A lysine set on a helix, with a flexible side chain ending in a positive charge, was the most distinctive residue of the site on Rpo5, a subunit of archaeal DNA-directed RNA polymerase. The binder designed against this site was a 120-residue nanobody, numbered here sequentially along its chain. All structures and binding effects described below were computed, and none was measured.

Target sequence: MFTKTKSQLEKPKMSIKKHNLVPKHTLLTDKQKEKLLADLHVTIKELPKIRLSDSAIQPLEAKSNDIIKISRESRSAGNSVYYRIVIE

Starting nanobody: QVQLQESGGGLVQAGGSLRLSCAASGSTSGIDIMGWYRQAPGKQRELLASIRRDGGPYYADSVKDRFTISRDNAKNTVYLQINSLKPEDTAVYYCNSVIRLGIAGFLEYWGQGTQVTVSS

The predicted pose of the binder on its target:
Amino acid sequence: MFTKTKSQLEKPKMSIKKHNLVPKHTLLTDKQKEKLLADLHVTIKELPKIRLSDSAIQPLEAKSNDIIKISRESRSAGNSVYYRIVIE
Amino acid sequence: QVQLQESGGGLVQAGGSLRLSCAASGSTSGIDIMGWYRQAPGKQRELLASIRRDGGPYYADSVKDRFTISRDNAKNTVYLQINSLKPEDTAVYYCNSVIRLGIAGFLEYWGQGTQVTVSS
């Protein structure tokens, strides 16, 4: 899942806090989406949802039916990765 | 926690072969997918192959005719046979394992990588 993807979200330029740990949100490519659904053995309808209006994904300029990868790094517990489908 | 250790890299002549191994240790009972990626200097890490617990493999188009992934679930070990090596295959090769947390949640673990260098 660490192939070429769209740019990671940047925080607003007025932010002064450096220790706010925000999960990384990225869009999947069409190939990554196809592989994910095959690996999960699920349809798009079964995925958890995120609205297009959600502030966490607005800079990604996502469209309905895009899949968002949400990840948090942990130095000792592995990376937490979650997927959500964009809805209107 | 899962720890991953790659081995089997090294220096090889063009046209040669290597067999990479990756052993998982720790809390391994939940590992669903294991995979291999590589990263050449200045490039992004790319998925090469992955394999589910049930043995279902996936291969990137760029390597499907030359690379073979296999898995020994009893040893929690994944293998990548890499044949007909070319200088452009020179990279650090990384092992990855994935534990499913539910419908759409995962824990990913990464090894530290093994260098493969292909000389012309």
């Amino acid at each position: 899942m660490f192939t070429k993807t769209k740019s990671q979200l940047e925080k607003p330029k007025m932010s002064i806090k450096k220790h706010n740990l925000v999960p990384k949100h990225t869009l999947l490519t069409d190939k990554q989406k196809e592989k994910l659904l095959a690996d999960l053995h699920v349809t798009i309808k079964e995925l958890p949802k995120i609205r297009l209006s959600d502030s966490a994904i607005q800079p990604l300029e996502a469209k309905s039916n895009d899949i968002i990868k949400i990840s948090r790094e942990s130095r000792s517990a592995g990376n937490s990765v979650y997927y959500r489908i964009v809805i209107e | 926690q899962v720890q991953l250790q790659e081995s089997g890299g090294g220096l090889v002549q063009a046209g040669g072969s290597l067999r990479l191994s990756c052993a998982a240790s720790g809390s391994t009972s939940g590992i669903d997918i294991m995979g291999w990626y590589r990263q050449a200097p200045g490039k992004q890490r790319e998925l090469l192959a992955s394999i589910r617990r049930d043995g279902g493999p996936y291969y990137a188009d760029s390597v499907k005719d030359r690379f073979t992934i296999s898995r020994d679930n009893a040893k929690n070990t994944v293998y990548l046979q890499i044949n007909s090596l070319k200088p452009e295959d020179t990279a650090v090769y990384y092992c990855n394992s994935v534990i499913r947390l539910g419908i759409a949640g995962f824990l990913e673990y990464w090894g530290q990588g093994t260098q493969v260098t292909v000389s012309s």

The lysine, target K35, initially lay against binder L47 and Y58 and formed a hydrogen bond with binder S50. Nearby, binder I33 touched target D39, and binder R100 met target L40. Further along CDR3, binder A104, F106 and E108 paired through their backbones with Y83, V81 and N79 of a target strand. Each step was made on the best design so far, called the current lead.

## Step 1: Position 102

With G102->S in CDR3, predicted binding was stronger. Neither glycine nor serine kept a steady contact with the target, and binder L107 lost its packing on target S80, so the contacts did not explain the gain. Serine may have restrained a flexible loop. The mutation was carried forward.

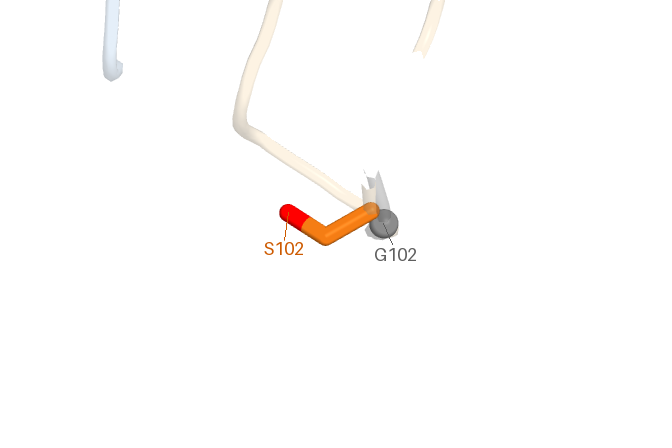
G102->S, with no target residue near enough to draw; close-ups show the old side chain in gray, the new in orange and target residues in blue. The close-ups each come from a single predicted structure, whose polar contacts are dashed; the text goes by what most predictions agree on, which may be fewer bonds.

## Step 2: Position 58

Y58->R in CDR2 was predicted to bind far worse. The tyrosine had rested against target K35, whereas the arginine variant could not be placed reliably on the target. An aromatic ring suits lysine's hydrocarbon stem, and a second positive charge there may have been repelled. Y58 stayed.

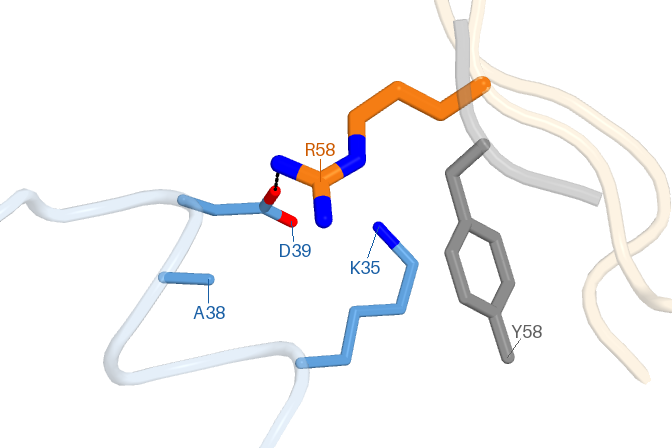
Y58->R beside target K35, A38 and D39.

## Step 3: Position 107

L107->I in CDR3 left predicted binding about the same. Leucine had only grazed target A77, N79 and S80, while isoleucine settled against G78, N79 and S80. Closer contact with these small or polar residues apparently offered little, and the current lead kept its leucine.

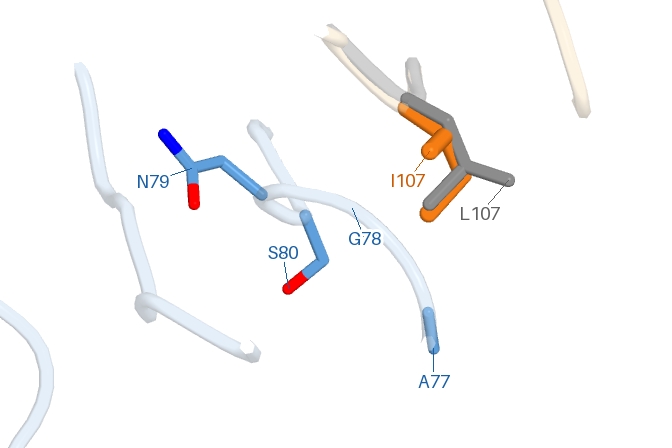
L107->I near target A77, G78, N79 and S80.

## Step 4: Position 109

Predicted binding was weaker after Y109->R in CDR3. Like tyrosine, arginine lay against target A77 and G78 and hydrogen-bonded to the A77 backbone, and it added a bond to the backbone of S76. However, binder E108 lost a salt bridge with target K69. That loss, or the removal of a flat ring from the loop surface, may have outweighed the new bond. Y109 was retained.

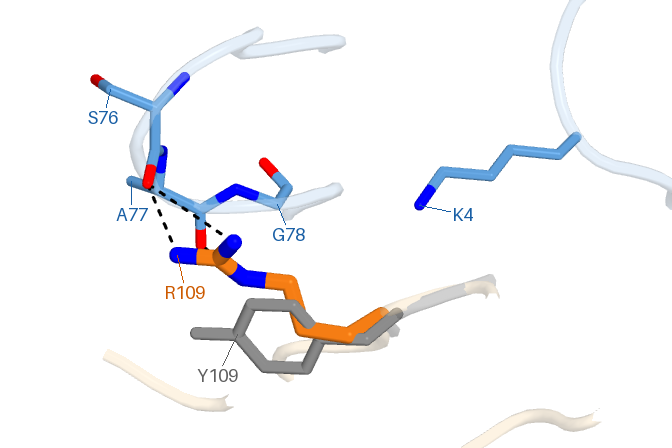
Y109->R with target K4, S76, A77 and G78.

## Step 5: Position 33

The CDR1 mutation I33->W made no appreciable difference to predicted binding. Isoleucine had packed against target D39, whereas tryptophan merely brushed L40. The larger side chain seemed to be tolerated without finding a surface to cover, and it was not adopted.

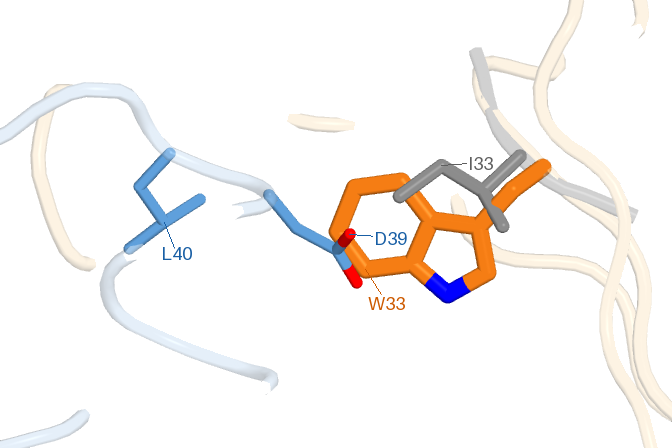
I33->W next to target D39 and L40.

## Step 6: Position 50

S50->M in CDR2 made predicted binding far weaker. Serine had accepted a hydrogen bond from target K35, and with methionine no dependable binding arrangement emerged. The longer, nonpolar side chain could not offer a hydroxyl and may also have crowded the lysine. The current lead was unchanged.

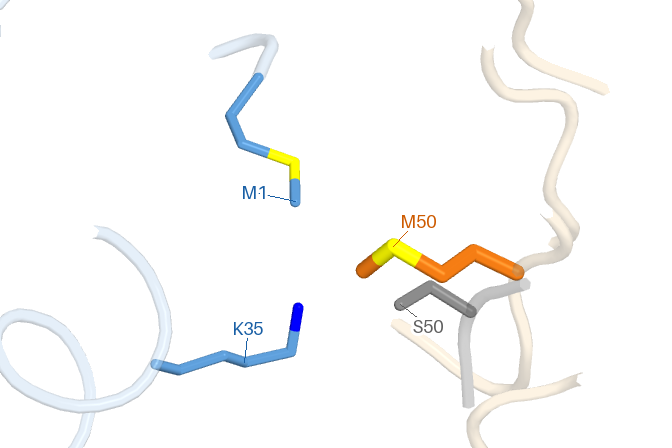
S50->M with target M1 and K35.

## Step 7: Position 105

The variant carrying G105->D in CDR3 was predicted to bind better. Glycine had scarcely reached target V81 and Y82, but aspartate packed against Y82 and formed a salt bridge with R84. Binder I103 also gained contact with target E46. Pairing an acid with the strand's arginine was the likely benefit, and this design became the current lead.

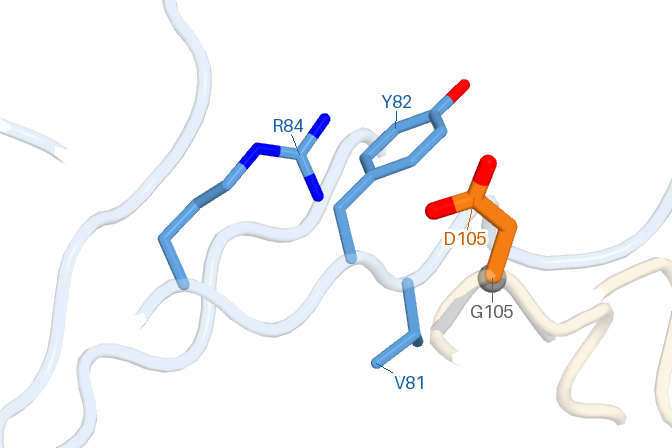
G105->D alongside target V81, Y82 and R84.

## Step 8: Position 58

Y58->R, now made alongside D105, was predicted to bind worse. Tyrosine's packing on target K35 gave way to an arginine with no lasting contact, and the nanobody shifted. Binder L47 and S50 both lost K35, and binder I33 lost target D39, although binder L107 gained target S80. As in step 2, a positive charge seemed ill suited to the lysine's surroundings, and the mutation was dropped.

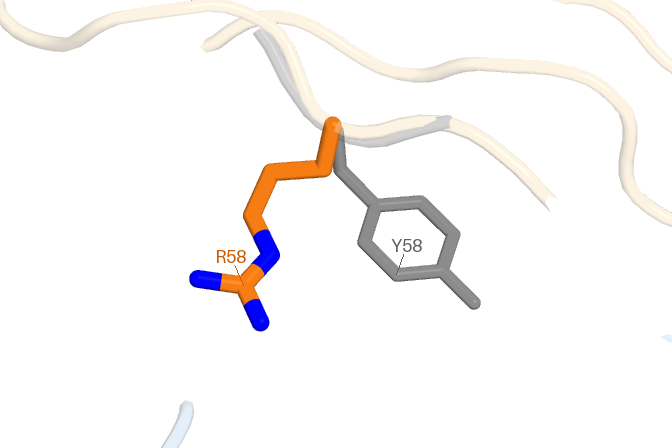
Y58->R, with the old binder laid onto the new pose and no target residue near enough to draw.

## Step 9: Positions 98 and 106

For V98->L + F106->Q, both in CDR3, predicted binding was stronger. Position 98 had no steady target contact before or after. Glutamine preserved the backbone hydrogen bond with target V81 but gave up phenylalanine's packing on L40 and Y83. The contacts thus offered no reason for the gain, and this step alone could not assign it to either mutation. Both entered the current lead.

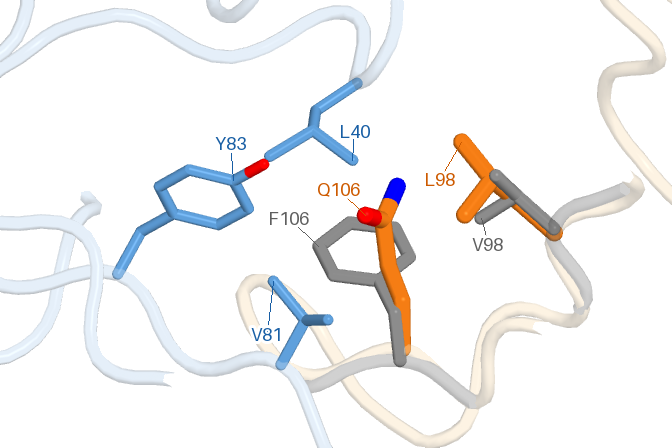
V98->L + F106->Q with target L40, V81 and Y83.

## Step 10: Position 50

The S50->A variant was predicted to bind far worse. Serine's hydrogen bond to target K35 was replaced by a faint touch from alanine. Since a small nonpolar residue fared badly, as the large methionine had, the missing hydroxyl was a better explanation than crowding alone. Serine remained.

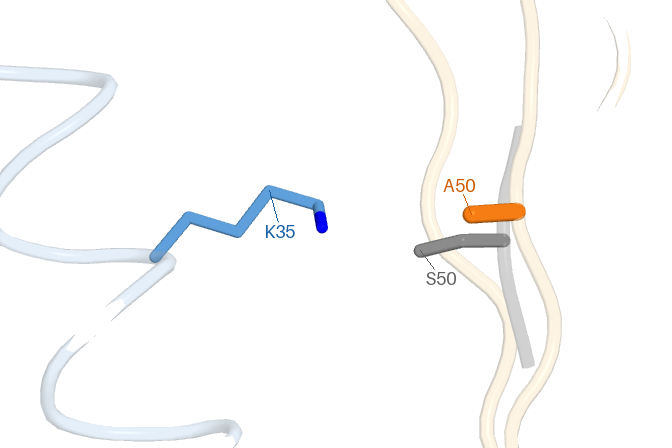
S50->A facing target K35.

## Step 11: Position 108

Predicted binding became far weaker with E108->R in CDR3. Glutamate had packed on target V81 and paired through its backbone with N79, but the variant had no trustworthy placement. Arginine can make the same backbone bond, which suggested a side-chain problem, perhaps the reversal of charge near target K69. E108 was kept.

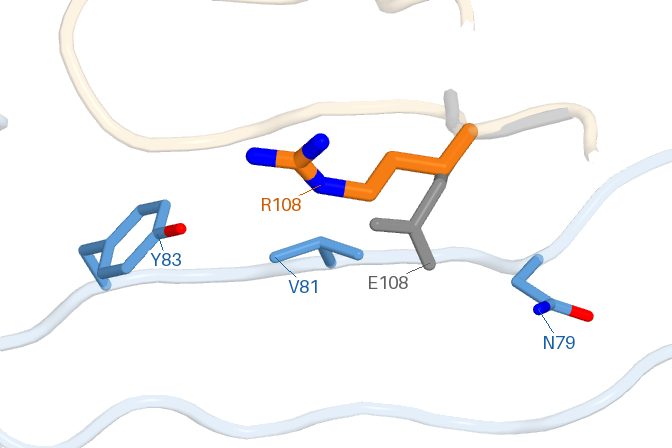
E108->R with target N79, V81 and Y83, the variant laid onto the earlier design's pose.

## Step 12: Position 106

Q106->F, a return to the original residue, was predicted to bind better. The backbone bond with target V81 persisted, and the ring again covered L40 and Y83, a surface suited to a hydrophobic side chain. Binder R52, I103 and A104 also gained packing on target D39, P48 and Y83, respectively.

This new current lead differed from that of step 7 only by V98->L. The leucine therefore appeared responsible for the gain in step 9, possibly by supporting the base of CDR3.

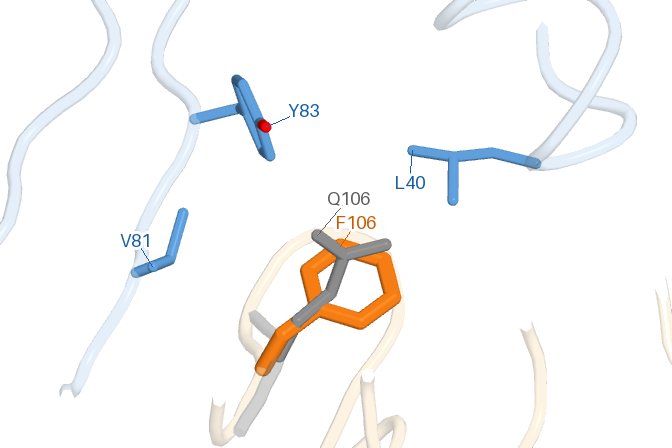
Q106->F against target L40, V81 and Y83.

## Step 13: Position 107

After L107->E, predicted binding was essentially unchanged. Leucine's light contact with target A77, N79 and S80 narrowed to a light contact with N79, and binder Y109 lost its hydrogen bond and packing with A77. Position 107 thus seemed to tolerate a charge as well as a hydrophobic residue. The mutation was not kept.

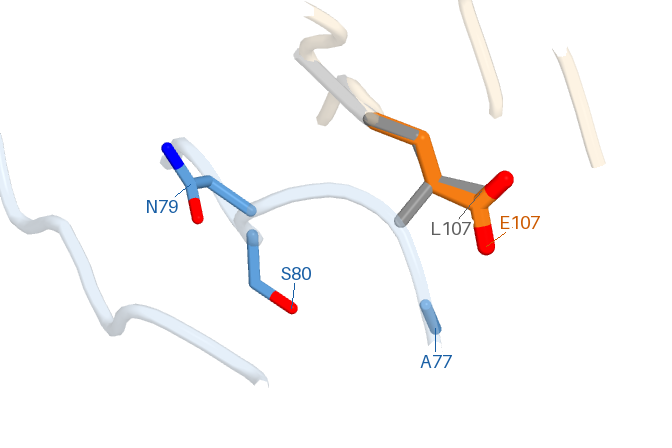
L107->E near target A77, N79 and S80.

## Step 14: Positions 33 and 100

I33->S + R100->Y, in CDR1 and CDR3, gave far weaker predicted binding. Serine lost isoleucine's contact with target D39. Tyrosine only skimmed D39, whereas arginine had packed on L40 and hydrogen-bonded to its backbone. The bond from binder S50 to target K35 and a salt bridge from binder D61 to target K31 also vanished, while binder F106 and L107 gained target L36 and S80, respectively. A loosened hold on the helix was a plausible cause, but neither mutation was tested alone. Both were discarded.

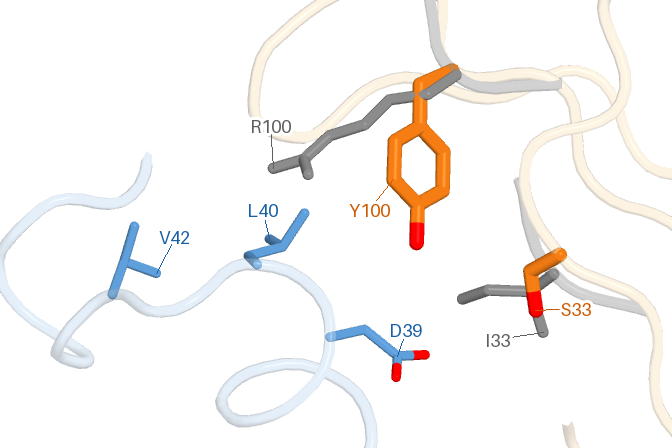
I33->S + R100->Y with target D39, L40 and V42.

## Step 15: Position 99

Predicted binding stayed roughly level with I99->K in CDR3. Neither side chain engaged the target consistently, which probably explained why the added charge mattered so little. I99 stayed in place.

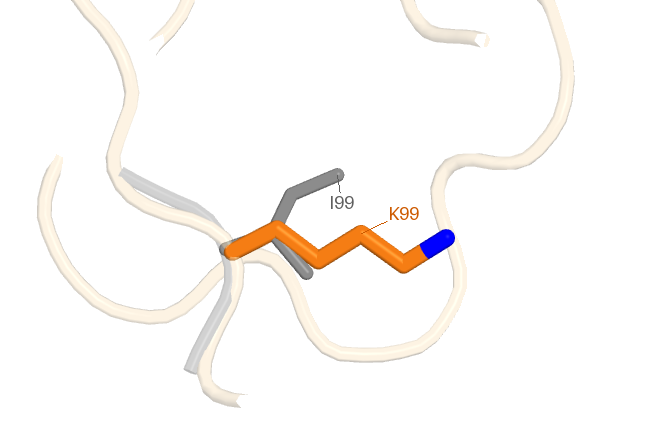
I99->K, with no target residue near enough to draw.

## Step 16: Positions 54 and 58

The CDR2 pair D54->S + Y58->P was predicted to bind far worse. Aspartate had lightly touched target H41 and tyrosine had packed on K35, but neither replacement held a contact. Binder R52 traded its salt bridge with target D39 for a hydrogen bond to H41, and binder I103 lost target E46 and P48. New packing of binder Y59 on target K35 and binder D61 on target K31 evidently did not compensate. Losing Y58 fitted the earlier results, although its effect could not be separated from that of D54->S. The pair was not adopted.

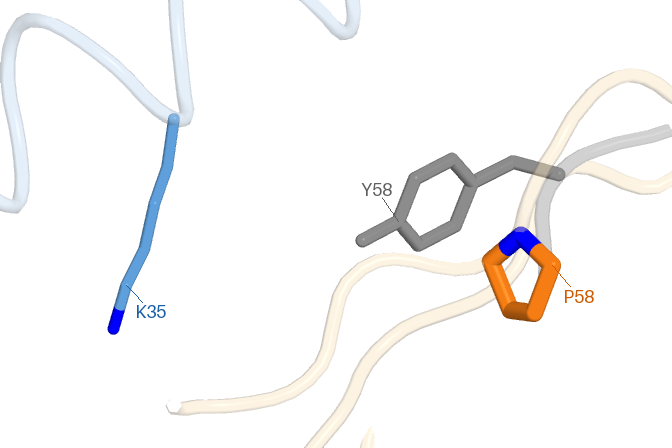
Y58->P beside target K35.

## The resulting design

The best design was that of step 12, carrying V98->L + G102->S + G105->D. It was predicted to bind far better than the starting nanobody, and its interface was modelled with confidence.

Final nanobody: QVQLQESGGGLVQAGGSLRLSCAASGSTSGIDIMGWYRQAPGKQRELLASIRRDGGPYYADSVKDRFTISRDNAKNTVYLQINSLKPEDTAVYYCNSLIRLSIADFLEYWGQGTQVTVSS

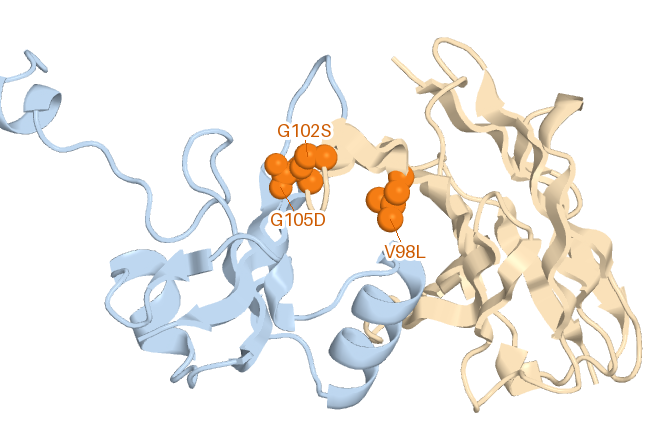
The whole final complex, with the target in pale blue, the binder in pale orange and side chains that differ from the start as orange spheres.

## What the predictions favored

At target K35, the predictions favored a small hydrogen-bond acceptor at binder position 50 and an aromatic ring at 58. Binder R52 and D61 added salt bridges to target D39 and K31, and binder R100 held target L40, although none of these was mutated alone.

Along the target strand, they favored CDR3 backbone pairing supported by an acid at 105 for target R84, a hydrophobic ring at 106 for target L40 and Y83, glutamate at 108 and tyrosine at 109. Binder L98 and S102 appeared to help indirectly, while positions 33, 99 and 107 tolerated the single mutations tried. The changes to avoid were a nonpolar residue at 50, arginine at 58, 108 or 109, and the paired mutations that stripped contacts from the helix bearing target K35 and D39.